The binder covered a patch of Archaeoglobus fulgidus archease where a helix rich in acidic and aromatic residues met an exposed strand and neighbouring loops. All structures were modelled, and each verdict of stronger, weaker or unchanged binding came from computation, not measurement.

Target: MKYRFIDHTADIAFEVYGSNLRELFENAALAFYDAFVDTSGIGIEREVGVECEGEDVEITLYRWLNELLYLFDTEFFAAKDVEVEVEEGDGVKASGKLRGGRFSAEMVKVEPKAITLHKFRVEKTDKGYVAFVVVDI

Starting binder: SAEGAEIERRAREMVEAFRRRGGFDAIEAVHRTANRIVGRFGPLSPEELEVLVEALHLLAGRDASPEEVRAEVYDVAEELDAEFAARRRRQ

Every replacement was in the binder. Each variant was built on and compared with the working design, meaning the best so far.

## Variant 1

Mutant: p.Arg10Val, p.Gly42Tyr and p.Glu83Gln; predicted classification: strongly affinity-reducing. Val10 still lay against target Tyr70 but could not keep arginine's salt bridge to target Glu67. Tyr42 preserved the loop's backbone hydrogen bond to target Arg63, and Gln83 gained one to the target's Leu117 backbone. The lost bridge or the loss of a flexible glycine may have been responsible.

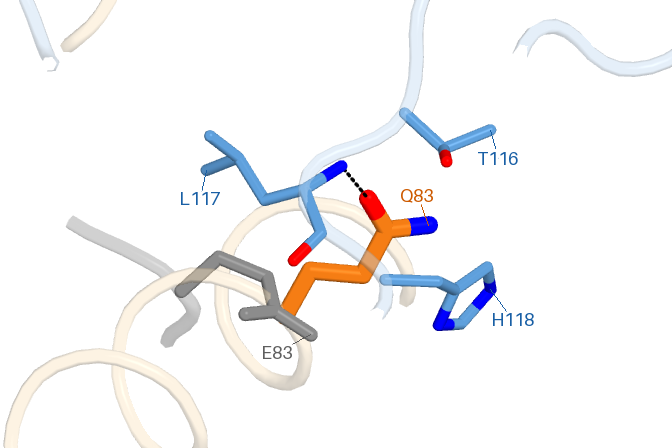
The p.Glu83Gln site, with the old side chain gray, the new one orange, and target Thr116, Leu117 and His118 blue. In every panel, a dashed line is a polar contact in that particular model; only those that persist from model to model count as bonds in the text.

## Variant 2

After p.Glu13Trp, p.Met14Tyr, p.Ala17Glu and p.Arg40Gln, the binder was predicted to bind far more loosely. Gln40 rested on target Asn66 and Tyr70, giving up arginine's bonds to target Glu67 and the Glu51 backbone. In helix 1, Trp13 lost the hydrogen bond to target Tyr70, although Tyr14 gained one to target Asp73. Removing Arg40 while adding Glu17 plausibly suited this acidic surface poorly.

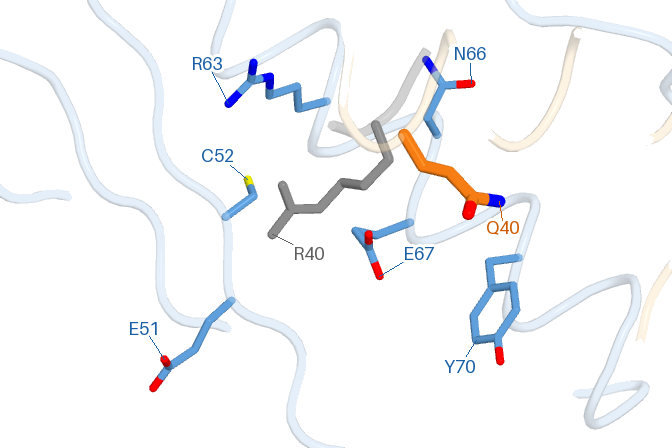
The p.Arg40Gln site with target Glu51, Arg63, Asn66, Glu67 and Tyr70.

## Variant 3

When introduced into this binder, p.Arg70Ala had essentially no effect on predicted binding and was not kept. Neither side chain at this helix 4 position made lasting contact with the target. Elsewhere, binder Arg87 traded hydrogen bonds to the target backbone for salt bridges to target Glu55 and Asp56.

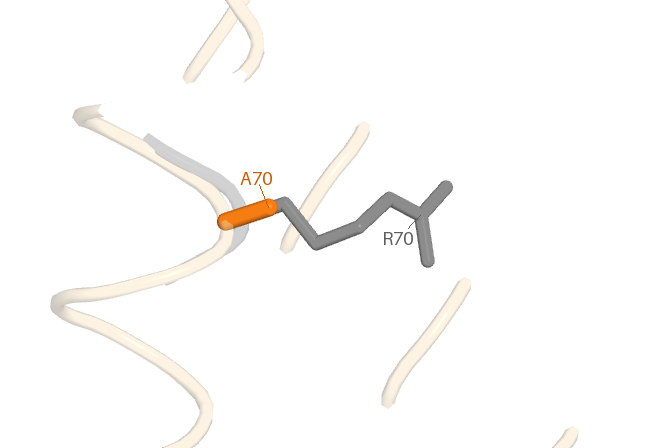
The p.Arg70Ala site, with no target residue near enough to draw.

## Variant 4

Introduced together, p.Ala17Tyr, p.Arg32Trp, p.Arg36Phe and p.Gly39Phe were a large setback for predicted binding. The binder could not be placed reliably, so its new contacts were unknown. Binder Arg32 and Arg36 had paired with target Glu111 and Asp73, while Ala17 and Gly39 had sat close to the target. Aromatic rings may have both removed useful charge and crowded the interface.

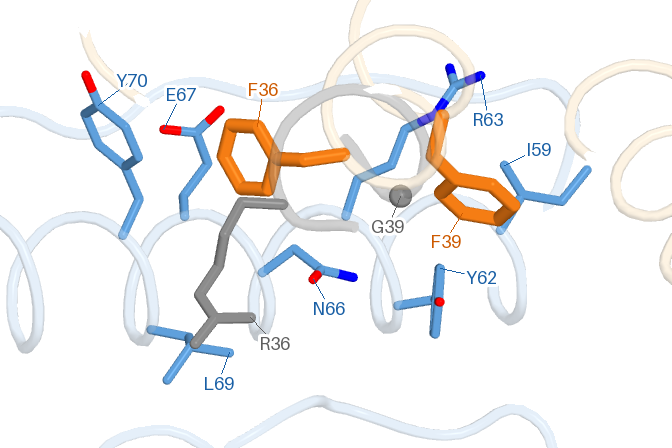
The p.Arg36Phe and p.Gly39Phe sites with target Tyr62, Arg63, Asn66, Leu69 and Tyr70.

## Variant 5

The p.Arg36Ser mutant was classified computationally as affinity-enhancing and became the working design. In helix 2, Arg36 had touched target Leu69, paired with target Asp73 and hydrogen-bonded to the target's Lys113 backbone. Serine only grazed target Asn66 and Tyr70, while binder Arg32 took over the Asp73 bridge. The contacts alone did not explain the gain, though a smaller side chain may have eased crowding among nearby arginines.

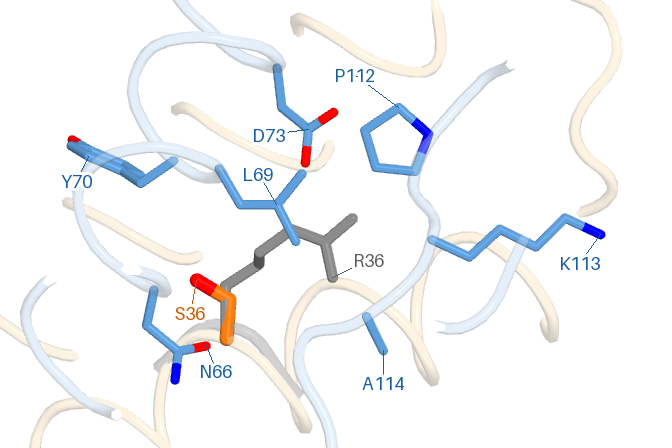
The p.Arg36Ser site with target Asn66, Leu69, Tyr70, Asp73 and Lys113.

## Variant 6

After p.Phe84Tyr, the binder was expected to bind about as before, and phenylalanine stayed. The helix 4 ring still sat against target Ile59 and Leu117 but lost target Tyr62. This hydrophobic patch apparently tolerated a hydroxyl without rewarding it.

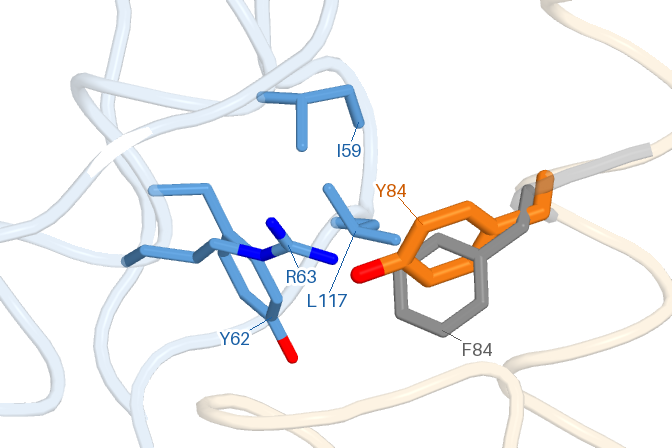
The p.Phe84Tyr site with target Ile59, Tyr62, Arg63 and Leu117.

## Variant 7

When introduced into the working design, p.Arg88Tyr impaired predicted binding. Near the end of helix 4, Arg88 had formed a salt bridge with target Glu55. Tyrosine still touched that glutamate and hydrogen-bonded to it, which suggested that the positive charge itself mattered.

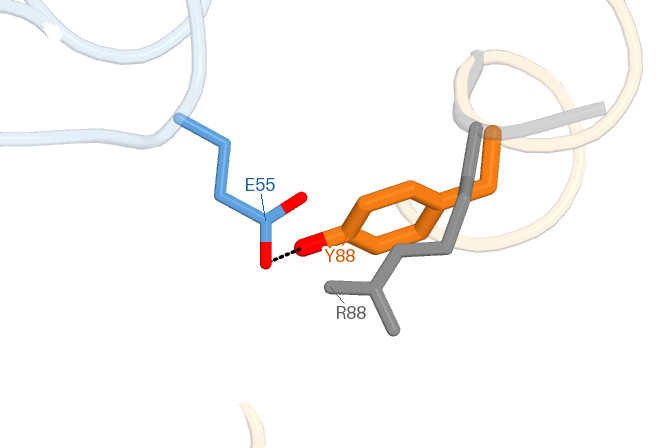
The p.Arg88Tyr site with target Glu55.

## Variant 8

Introduced together, p.Phe18Arg, p.Leu80Lys and p.Arg87His were a predicted improvement for binding, and all were carried forward. Where Phe18 had merely leaned on target Asp73, Arg18 formed salt bridges with it and target Glu111. Lys80 replaced leucine's glancing contacts with hydrogen bonds to target Tyr62 and the Ile115 backbone.

His87 gave up arginine's salt bridge to target Glu58 and its hold on target Leu117 and Phe120. Instead it hydrogen-bonded to target Asp56 and Glu58 and lay against target Ile59. Better polar pairing probably helped, but no replacement could be credited alone.

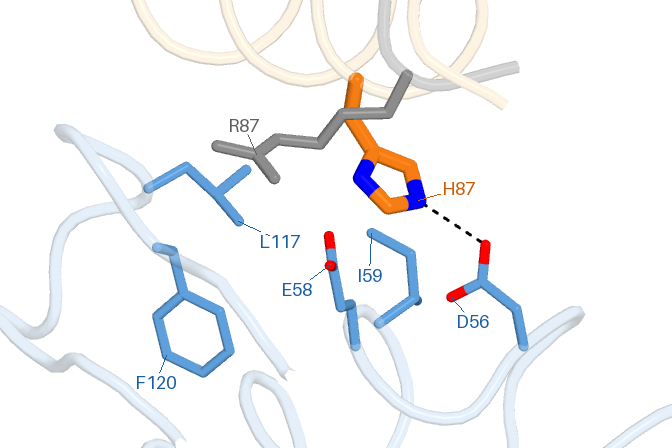
The p.Arg87His site with target Asp56, Glu58, Ile59, Leu117 and Phe120.

## Variant 9

The mutant carrying p.Glu13Ile, p.Glu28Asp, p.Phe41Glu and p.Glu54Asp was predicted to be affinity-reducing. Ile13 kept contact with target Thr74 but could not hydrogen-bond to target Tyr70. Glu41 lost phenylalanine's faint contact with target Arg63, Asp28 only brushed target Lys113, and Asp54 stayed off the interface. The missing hydrogen bond was one possible cause, and disturbed packing within the binder after losing Phe41 was another.

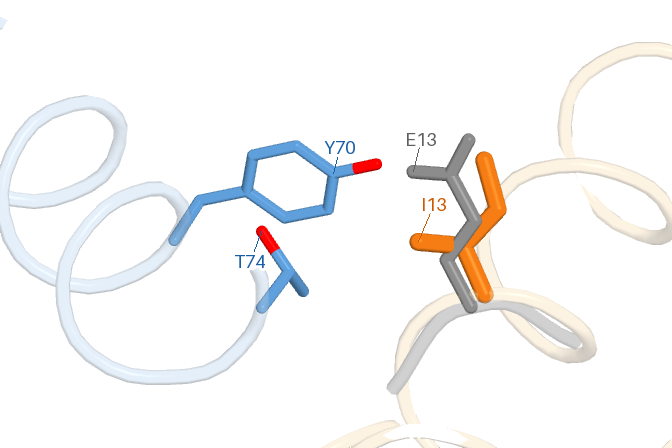
The p.Glu13Ile site with target Tyr70 and Thr74.

## Variant 10

After p.Glu13Trp, p.Arg32Asp and p.Glu83Ile, the binder was expected to bind much more loosely. Trp13 again lacked the hydrogen bond to target Tyr70, and Asp32 lost arginine's bond to the target's Pro112 backbone, while Ile83 stayed against target Leu117. Binder Arg18 and Arg21 also lost their bridges to target Glu111, so the nearby charge reversal may have disrupted that network.

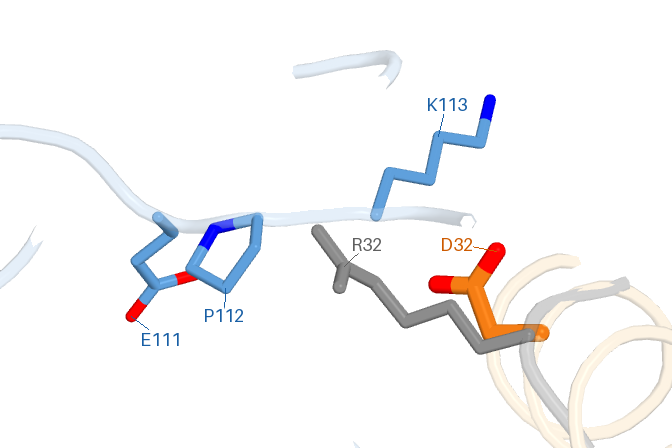
The p.Arg32Asp site with target Glu111, Pro112 and Lys113.

## Variant 11

When introduced together, p.Arg20Ala, p.Glu28Asp, p.His31Ser and p.Val53Ile slightly improved predicted binding, and all joined the working design. In helix 2, Ser31 hydrogen-bonded to target Lys113, which histidine had only rested against. Ala20, Asp28 and Ile53 made no persistent target contact, and binder Arg21 lost its bridge to target Asp73. The serine's bond was a plausible, unisolated source of the small gain.

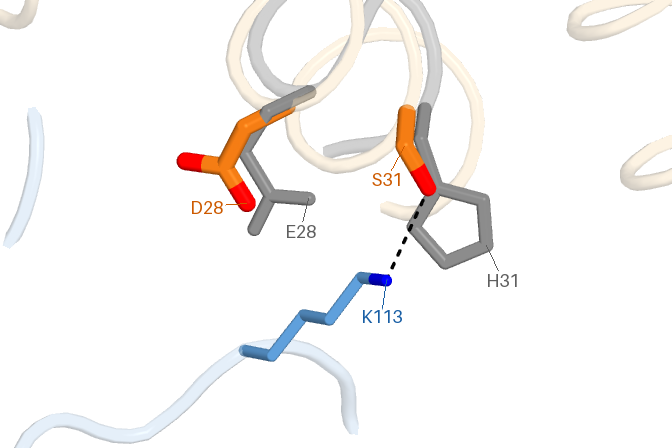
The p.His31Ser and p.Glu28Asp sites with target Lys113.

## Variant 12

Introduced into this binder, p.Glu83Phe was a neutral change for predicted binding and was not retained. Glutamate had touched target Leu117, whereas the ring also reached target Ile59, Tyr62 and Phe120. However, binder Phe84 lost target Tyr62, and binder Lys80 lost its bond to the target's Ile115 backbone. The gains and losses may have cancelled.

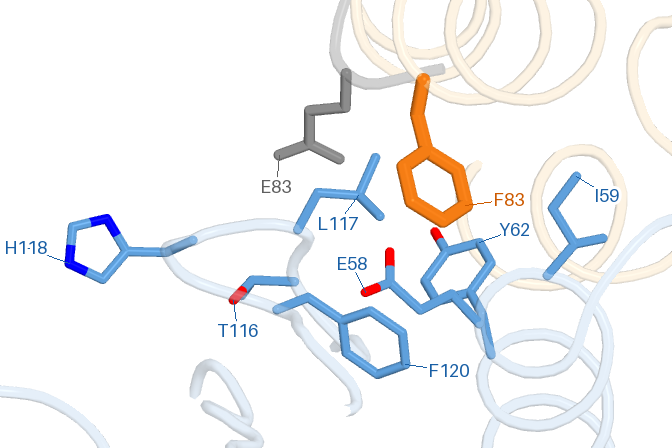
The p.Glu83Phe site with target Ile59, Tyr62, Leu117 and Phe120.

## Variant 13

The mutant combining p.Ala17Thr, p.Arg32Val and p.Gly39Leu was computed to be strongly affinity-reducing. No trustworthy binding arrangement emerged. Valine could not have supplied Arg32's side-chain hydrogen bond to the target backbone. Binder Ala17 had skimmed target Asp73, Thr74 and Phe76, and binder Gly39 target Tyr62, Arg63 and Asn66, so larger residues may have lacked room.

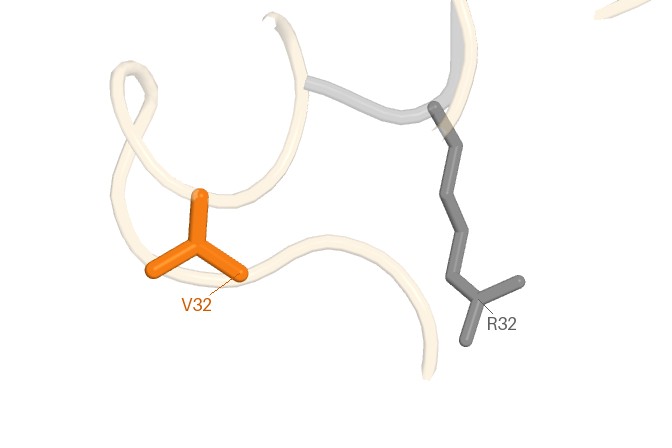
The p.Arg32Val site, with the old binder laid onto the new pose and no target residue near enough to draw.

## Variant 14

After p.Arg10Lys, the binder was predicted to bind more loosely. Lys10 kept the positive charge and the contact with target Tyr70, but not the salt bridge to target Glu67. As valine had lost that bridge too, this helix 1 position seemed to need arginine's reach and broad guanidinium group.

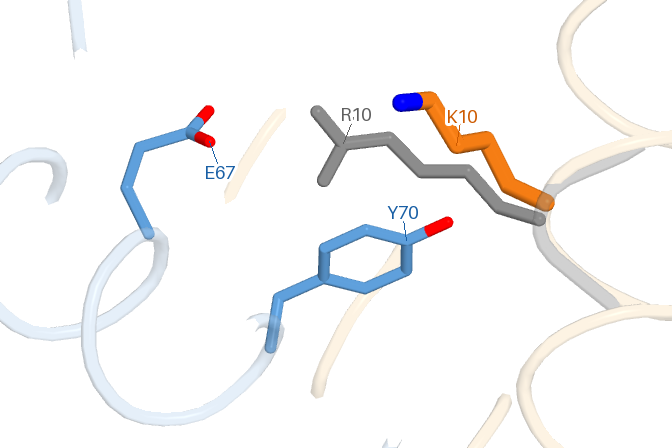
The p.Arg10Lys site with target Glu67 and Tyr70.

## The best design and the target's preferences

Variant 11 was best overall, with far better predicted binding than the start. It carried p.Phe18Arg, p.Arg20Ala, p.Glu28Asp, p.His31Ser, p.Arg36Ser, p.Val53Ile, p.Leu80Lys and p.Arg87His.

Final binder: SAEGAEIERRAREMVEARRARGGFDAIDAVSRTANSIVGRFGPLSPEELEVLIEALHLLAGRDASPEEVRAEVYDVAEEKDAEFAAHRRRQ

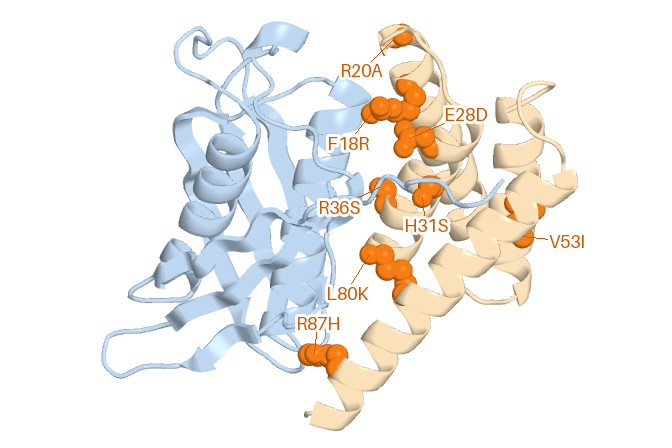
The final complex, with the target pale blue, the binder pale orange and side chains differing from the start as orange spheres.

The predictions favored arginines facing the target's acids: binder Arg10 and Arg40 at target Glu67, binder Arg18 and Arg21 around target Asp73 and Glu111, and binder Arg88 and Arg90 at target Glu55 and Glu58. Single replacements supported Arg10 and Arg88 directly, but preferred a small serine to arginine at binder position 36.

They also favored an aromatic ring at binder position 84 against target Ile59 and Leu117. Hydrogen bonds from binder Glu13, Ser31, Arg32, Lys80 and His87 extended the interface, although these positions were only changed in groups. Extra hydrophobic bulk at binder position 83 brought no predicted benefit. The combinations to avoid, by these predictions, were those that enlarged binder Ala17, Gly39 or Gly42, or removed binder Glu13, Arg32 or Arg40.